A tryptophan in a loop is the landmark of this site on a nitroreductase family deazaflavin-dependent oxidoreductase from Ktedonobacterales. The site also takes in an N-terminal helix, a glycine-rich loop and a later helical stretch.

The target sequence, possibly one domain of the protein, is: MNEHEWMAYNRQLVEEFRTQGGVVQGWQPLILLTTRGARSGQARIYPLIAVPDGDHYIAVASAGGAPKNPQWYYNLLAYPDVTIEVGEKTFQATARLLTGKQREEAFAKAVAVFAPYEEYQKNITREIPVFLLERQ

The starting design, an 89-residue minibinder, is: GEKLSEEEIERLLIKAIAKMFKMEEAIERYKKAKSKEEKERIAREFIRNFAKAMSYLSQVEGDIPPDAYFFFMGYLMSLYNEFAKLAKQ

Here is the predicted structure of the unmutated complex.
């Protein structure tokens, strides 16, 4: 999928999010994650389930249970500094890939917010990556 | 990534829609369920079908028109939210 096609897929949801104070009808609470594309270098906006952890957020690279990691996983590995929109607020964060006990604890917090994450993991062989988005 | 064929796209969409129908049926069964054990079984079935539908839709992201993708995702999420409200009662 080229950059223009990717932008079109997110445009409608992003417009509703921004015009409705961070609310998208029919969706769980979301954040907007703006990453730098790993190949293109261009900004890419991804709506993610909002999983707060103190002043930080947990980002679960589930891709809805698809067999491959989502593109934003690779974007964060290449360019970990990101922008987060939550409600009407915007702030900067640094993505840190979690491993071991930290990853397990964060994943459990995410499952408590959105139970399907646990089911996704059962359906795929890759371990779902989990990032902490640390507020700068 | 390589683009999916028209046949692969159609197959994935049909599978996602079939799971959404099962989710709709599960909502109705949950409303009629009398025991906690039956409600928990239906909830697990609902979540499994949701996860499969989500997986099928996520695999066609980028291979179908954006409006169609967001329509299917919006509907899928609306079913999840309807069930979540029901399960809180």
């Amino acid at each position: 999928m080229n950059e223009h096609e990717w932008m079109a897929y997110n445009r409608q949801l992003v417009e509703e999010f921004r015009t409705q104070g961070g609310v998208v009808q029919g969706w769980q609470p979301l954040i907007l994650l703006t990453t730098r594309g790993a190949r293109s270098g261009q900004a890419r906006i991804y709506p993610l389930i909002a999983v707060p952890d103190g002043d930080h957020y947990i980002a679960v690279a589930s891709a809805g249970g698809a067999p491959k990691n989502p593109q934003w996983y690779y974007n964060l590995l290449a360019y970990p500094d990101v922008t987060i929109e939550v409600g009407e607020k915007t702030f900067q964060a640094t993505a840190r890939l979690l491993t071991g006990k930290q990853r397990e604890e964060a994943f459990a917090k995410a499952v408590a917010v959105f139970a399907p994450y646990e089911e996704y993991q059962k359906n795929i062989t890759r371990e779902i990556p989990v990032f902490l988005l640390e507020r700068q | 990534g390589e683009k999916l064929s028209e046949e692969e796209i159609e197959r994935l969409l049909i599978k996602a829609i079939a799971k959404m129908f099962k989710m709709e049926e599960a909502i109705e069964r949950y409303k009629k369920a009398k025991s906690k054990e039956e409600k928990e079984r239906i909830a697990r079935e609902f979540i499994r079908n949701f996860a499969k539908a989500m997986s099928y839709l996520s695999q066609v992201e980028g291979d179908i028109p954006p409006d169609a993708y967001f329509f299917f995702m919006g509907y899928l999420m609306s079913l999840y939210n309807e069930f979540a409200k029901l399960a809180k009662q």

All structures and binding outcomes here are computational predictions, and none comes from an assay. The binder's second helix lies against the target's Pro116, Glu119, Tyr120 and Gly64, while its third runs past Tyr9 and Trp27. A script chooses substitutions in the binder, and each variant is made from and compared with the template, the best design so far.

Problem: Does the S58V/E61R/M77H variant gain or lose predicted affinity relative to the template?

Solution: It gains, and becomes the template. On helix 2, Val58 gives up serine's hydrogen bond to the backbone of target Ala63, while Arg61 lies against target Trp6 and Tyr9, which glutamate only grazed, and hydrogen-bonds to Tyr9 through its backbone. On helix 3, His77 keeps methionine's contact with target Trp27 but loses Gln28 and Phe114. Arginine's long chain suits aromatic rings and may offset several lost hydrogen bonds, but no substitution is tested alone.

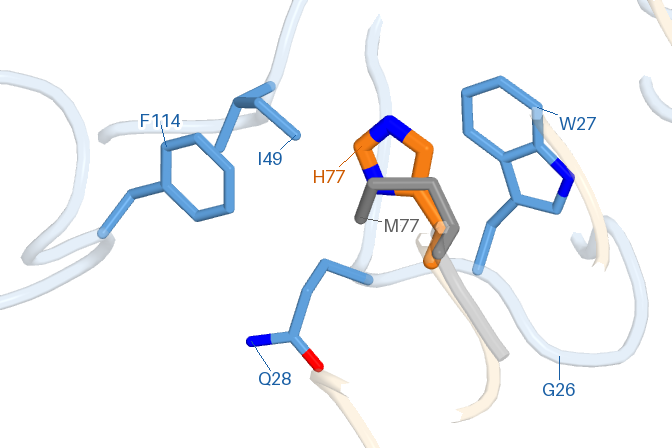
M77H near target Trp27, Gln28 and Phe114, with the old side chain gray, the new one orange and target residues blue. The close-ups each come from a single predicted structure, whose polar contacts are dashed; the text counts only contacts that most of the models share.

Problem: Suppose I47V/A51G is present. Is the design predicted to become a poorer binder?

Solution: Yes, a far poorer one, with no reliable pose. In the template's helix 2, Ile47 rests on target Ala115 and Pro116, and Ala51 on Glu119 and Tyr120. Both substitutions remove nonpolar surface, and glycine may also loosen the helix.

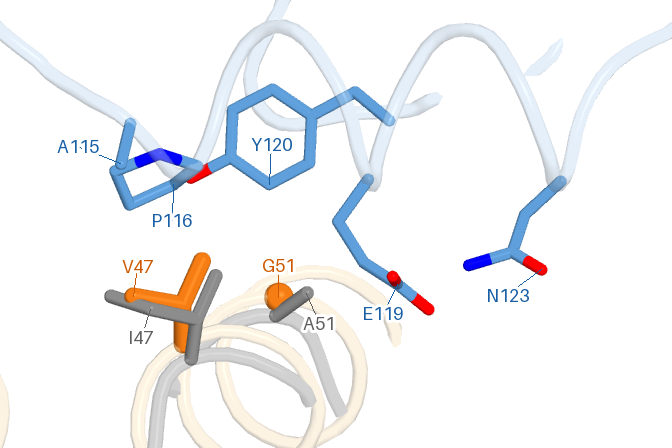
I47V/A51G near target Ala115, Pro116, Glu119 and Tyr120.

Problem: True or false: I47T changes predicted binding very little.

Solution: False; it deteriorates. Thr47 still reaches target Ala115 and Pro116, so no partner is lost. Presumably a smaller side chain bearing a hydroxyl covers this nonpolar patch less well than isoleucine.

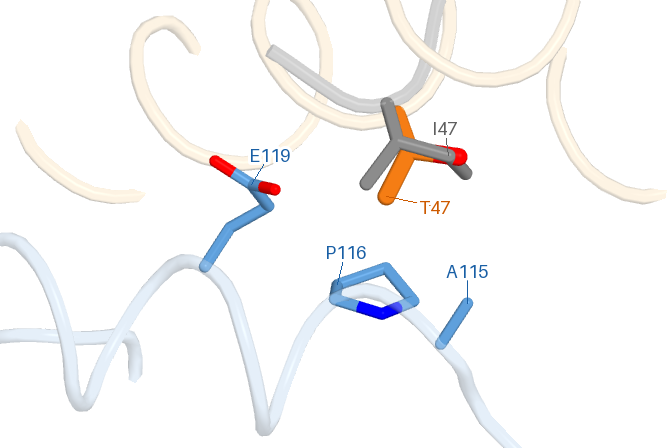
I47T near target Ala115 and Pro116.

Problem: Is M54Y expected to raise or lower affinity?

Solution: It lowers predicted affinity greatly, leaving no dependable pose. Met54, on helix 2, fits against target Gly64 and Tyr120. A broad, rigid ring probably cannot occupy the space that a slender, flexible chain does.

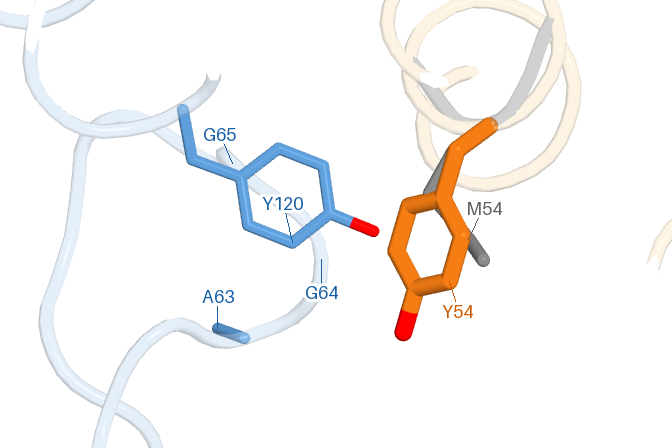
M54Y, laid onto the template's pose, near target Gly64 and Tyr120.

Problem: With I47T/R48K in place, would modelled binding be poorer?

Solution: Yes, it would. Thr47 touches target Ala115, Pro116 and now Glu119, while its neighbor Lys48 keeps arginine's positive charge and contact with Glu119. Since I47T loses on its own, threonine is the likelier cause.

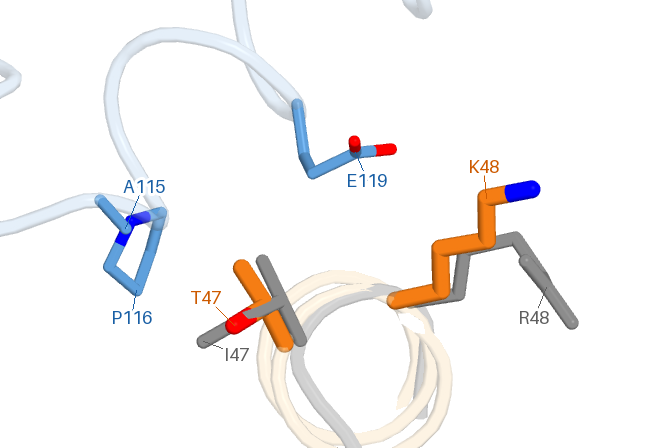
I47T/R48K near target Ala115, Pro116 and Glu119.

Problem: True or false: F50M/F70E/Y80F has little effect on predicted binding.

Solution: False; it deteriorates sharply, and no convincing pose emerges. In the template, Phe50 on helix 2 and Tyr80 on helix 3 both cover target Phe114 and Pro116, while Phe70 on helix 3 meets Tyr9, Asn10 and Leu13. Putting a charge where that ring sat looks costly, although the other substitutions may share the blame.

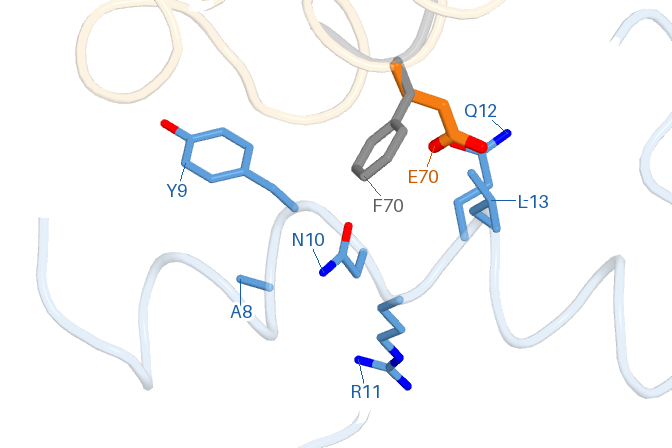
F70E, laid onto the template's pose, near target Tyr9, Asn10 and Leu13.

Problem: Could you tell me whether S55M loses or gains predicted affinity?

Solution: It gains, and is carried forward. Ser55, on helix 2, only brushes target Gly64, whereas methionine extends to Gly65, Tyr120 and Asn123. It seems to fill vacant space between the target's loop and helix, outweighing a lost contact between binder Ser78 and target Gly26.

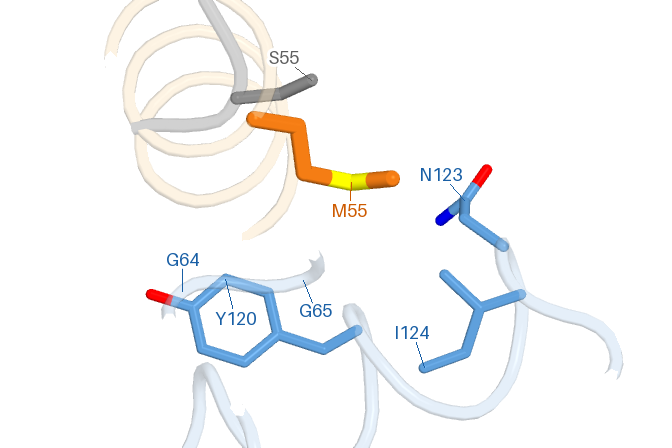
S55M near target Gly65, Tyr120 and Asn123.

Problem: Suppose M55F is introduced. Does predicted binding suffer?

Solution: Yes, it does. Phe55 loses methionine's contacts with target Tyr120 and Asn123 and only skims Gly64 and Gly65. Being hydrophobic is apparently not enough here, since the ring cannot bend as methionine does.

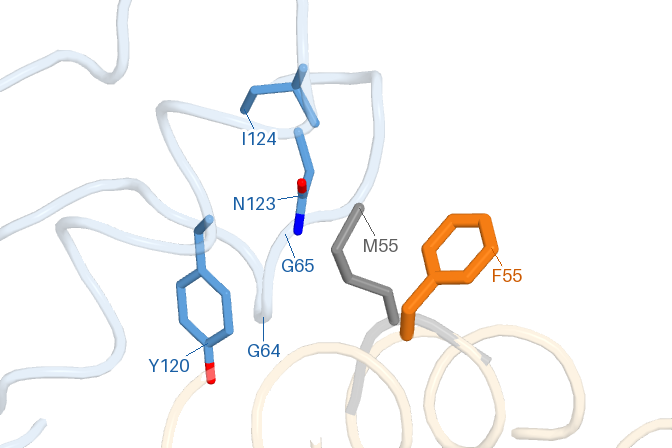
M55F near target Gly64, Gly65, Tyr120 and Asn123.

Problem: True or false: I14L/Y69F leaves predicted binding much as it is.

Solution: True, so the template stays. Position 14, on helix 1, has no lasting target contact with either side chain. On helix 3, Phe69 settles against target Tyr9, which Tyr69 did not steadily touch, and binder Met73 joins it. These added contacts bring no evident gain.

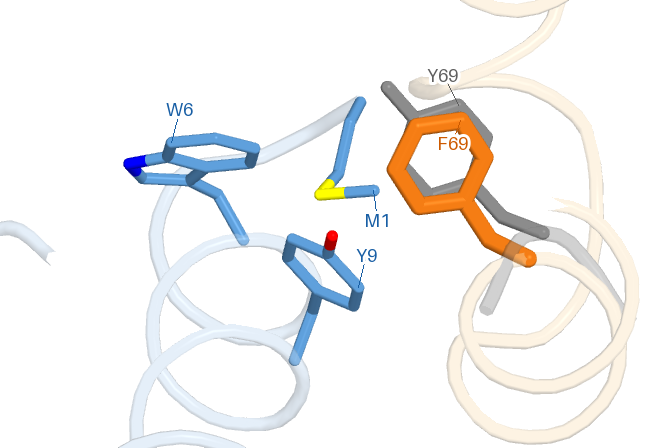
Y69F near target Trp6 and Tyr9.

Problem: Does I47T/R48K/Y69F lose or gain predicted affinity?

Solution: Neither, and the template is kept. Thr47 and Lys48 retain their predecessors' partners, while Phe69 adds target Trp6 and Tyr9, and binder Lys52 hydrogen-bonds to target Asn123. These additions may offset the threonine, but the template has also changed since I47T/R48K was tried.

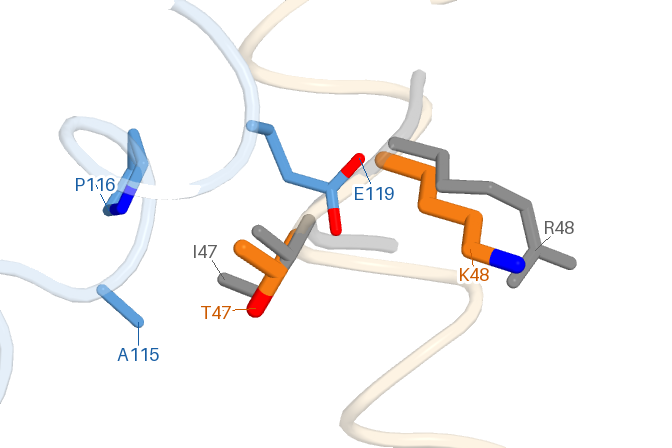
I47T/R48K near target Ala115, Pro116 and Glu119.

Problem: Suppose M54L is present. Is a poorer binder expected?

Solution: Yes, much poorer, with no trustworthy pose. Leucine is close to methionine in size and just as nonpolar, but it is branched. Together with M54Y, this suggests that the space beside target Gly64 and Tyr120 needs a narrow, unbranched chain.

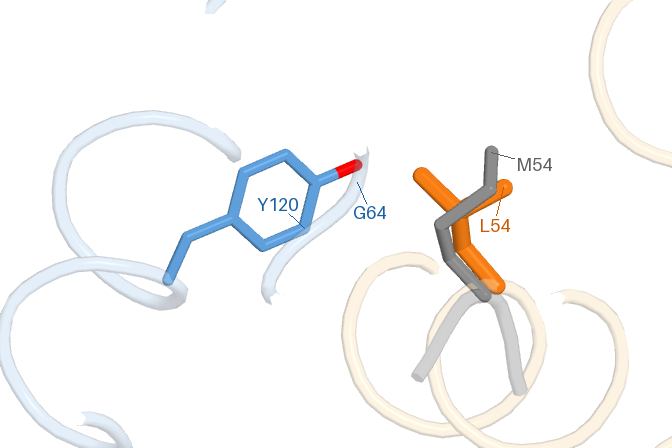
M54L near target Gly64 and Tyr120.

Problem: True or false: M54F/R61F/I64A hardly alters predicted binding.

Solution: False; it falls steeply, and the pose becomes uncertain. In this template, Arg61 only grazes target Trp6, and Ile64, in the binder's loop, has no stable contact. Losing Met54 from beside target Gly64 and Tyr120 could suffice, given the earlier results, though it is not isolated here.

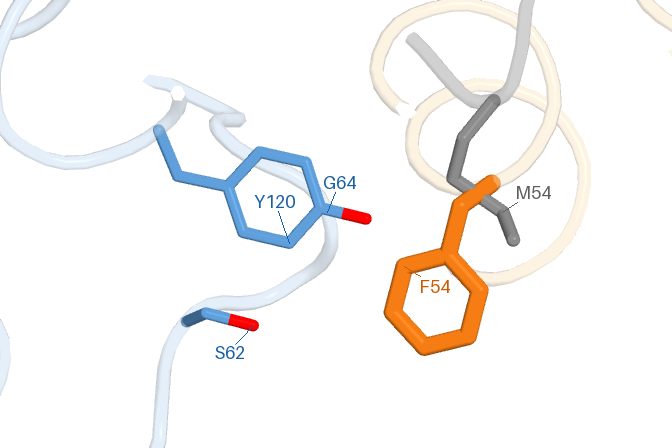
M54F near target Gly64 and Tyr120.

Problem: Is the G74N variant predicted to lose or gain affinity?

Solution: It gains, and becomes the template. Gly74, on helix 3, scarcely reaches target Trp27, whereas asparagine hydrogen-bonds to it. The amide oxygen is a natural partner for the indole NH, which plausibly explains the gain. Binder Phe70 also shifts from target Tyr9 to Leu13.

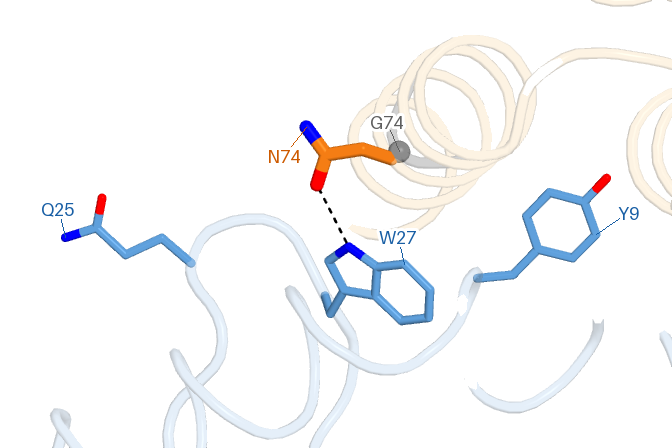
G74N near target Trp27.

Problem: If the design carries F50M/P66M/N81Y, is its predicted binding poorer?

Solution: Yes, far poorer. Met50 still touches target Phe114 and Pro116. At the start of helix 3, Met66 adds target Glu5 and Ala8 to proline's Tyr9, and farther along, Tyr81 adds Trp27 to asparagine's Gly26. However, hydrogen bonds vanish between binder Ile64's backbone and target Tyr9, and between binder Asp67 and target Gln12. Proline may hold that corner in shape, though the cause is not isolated.

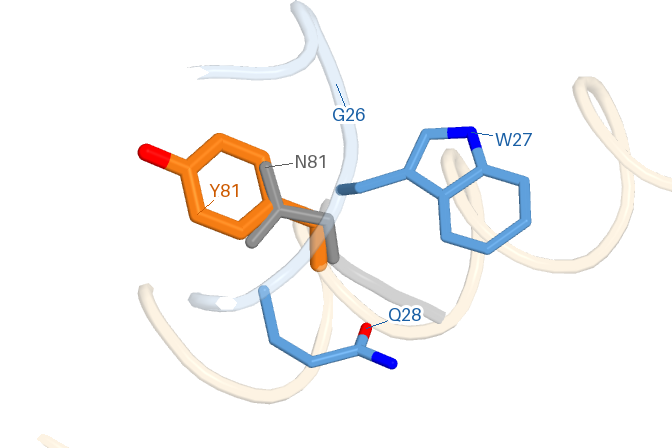
N81Y near target Gly26 and Trp27.

Problem: True or false: R48K makes little difference to predicted binding.

Solution: True, and Arg48 stays. Lysine lies against target Glu119 just as arginine does, so either long, positively charged side chain seems to suit this acidic neighbor.

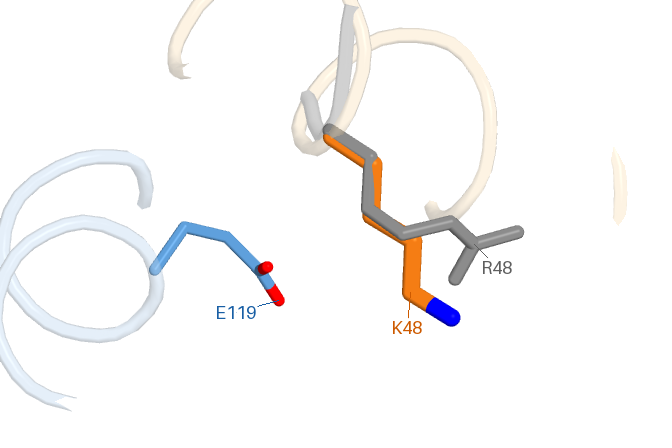
R48K near target Glu119.

Problem: Can you say whether R11E/M73Q loses or gains predicted affinity?

Solution: It gains, and both substitutions are carried forward. On helix 3, Gln73 rests against target Trp27, which methionine hardly reached, although binder Ser78 loses a backbone hydrogen bond to target Gly26. Binder position 11, on helix 1, has no persistent contact before or after. Glutamine's fit against the ring is the visible explanation, but the charge reversal could act indirectly.

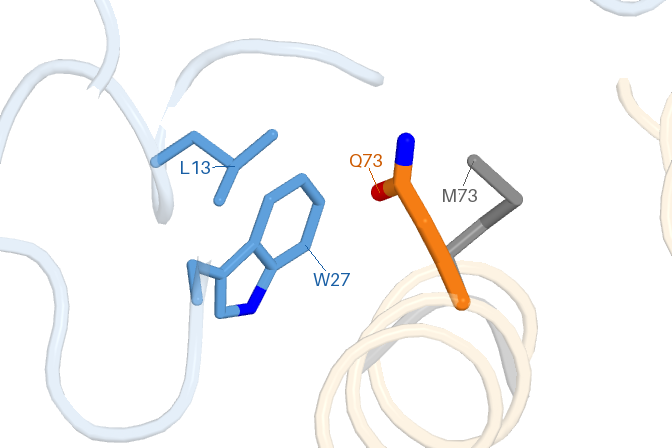
M73Q near target Leu13 and Trp27.

Problem: Suppose I47T/R48K/D63H is present. Is the modelled binder poorer?

Solution: Yes, it is. Thr47 and Lys48 keep the same target partners, and His63, in the binder's loop, brushes target Tyr9 as lightly as aspartate does. The contacts do not explain the loss, but threonine is again a suspect.

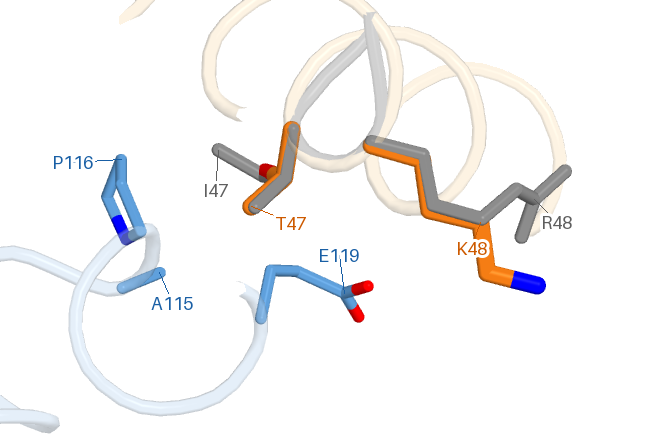
I47T/R48K near target Ala115, Pro116 and Glu119.

Problem: True or false: R48K/M55Q/V58Q changes predicted binding very little.

Solution: False; it deteriorates badly. Gln55 keeps methionine's partners and adds hydrogen bonds to target Asn123 and the Gly65 backbone. Gln58 keeps target Ala66 but loses valine's contact with Gly64, and Lys48 stays on Glu119. Because R48K alone is neutral, one or both glutamines are probably responsible, perhaps because burying an amide costs more than these bonds repay.

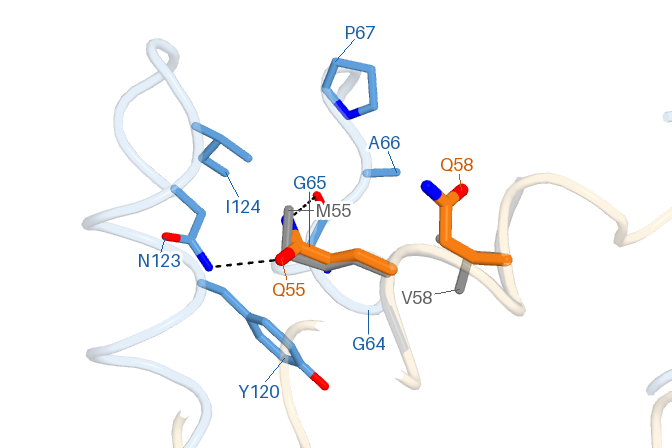
M55Q/V58Q near target Gly64, Gly65, Ala66, Tyr120 and Asn123.

Problem: On the present template, does R48K lose or gain predicted affinity?

Solution: Neither, so arginine remains. Lysine again preserves both the charge and the contact with target Glu119.

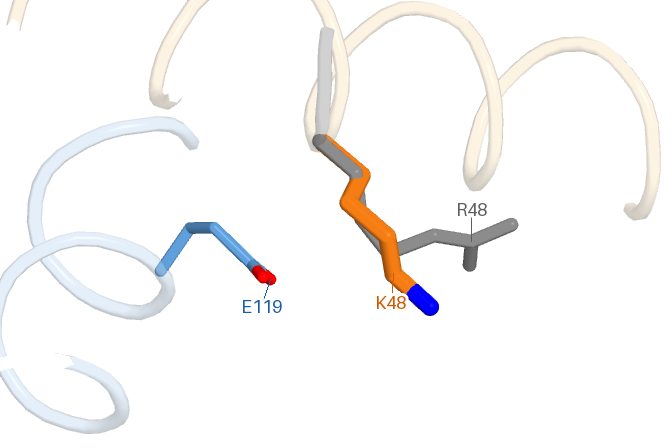
R48K near target Glu119.

The best design overall carries R11E/S55M/S58V/E61R/M73Q/G74N/M77H. It is predicted to bind far better than the start, and its modelled interface is confident.

Its sequence is: GEKLSEEEIEELLIKAIAKMFKMEEAIERYKKAKSKEEKERIAREFIRNFAKAMMYLVQVRGDIPPDAYFFFQNYLHSLYNEFAKLAKQ

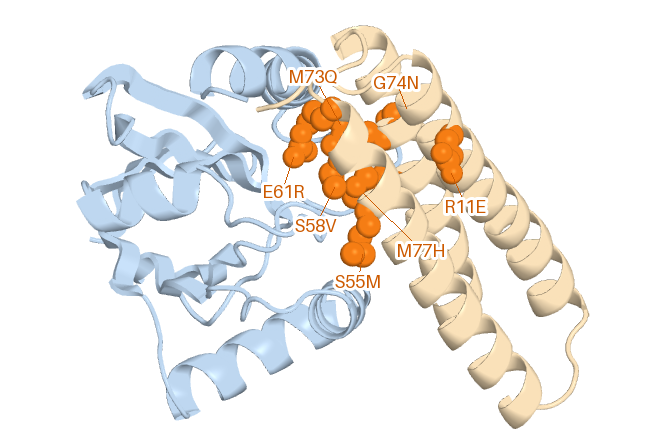
The final complex, with the target pale blue, the binder pale orange and side chains that differ from the start as orange spheres.

Along the binder's helix 2, the predictions favor close-fitting nonpolar side chains: Ile47 on target Ala115 and Pro116, Ala51 on Glu119 and Tyr120, and Val58 on Gly64 and Ala66. The clearest preference is for flexible methionines at 54 and 55, between the target's glycine-rich loop and Tyr120. Position 48 accepts arginine or lysine beside target Glu119.

Around target Trp27, the predictions favor polar side chains, notably a hydrogen-bonding Asn74, with Gln73 and His77 supported only in combinations. Binder Phe50 and Tyr80 cover target Phe114 and Pro116. At the target's N-terminal helix, Arg61, Pro66 and the Ile64 backbone engage Tyr9, Phe70 covers Leu13, and Asp67 forms a salt bridge with target Arg11.

The predictions argue against rings or branching at binder position 54, phenylalanine at 55, paired glutamines at 55 and 58, threonine at 47, and trimming 47 and 51 together. They also caution against combinations that replace Phe50, Pro66 or Phe70, and they reward a well-matched shape more consistently than extra contacts.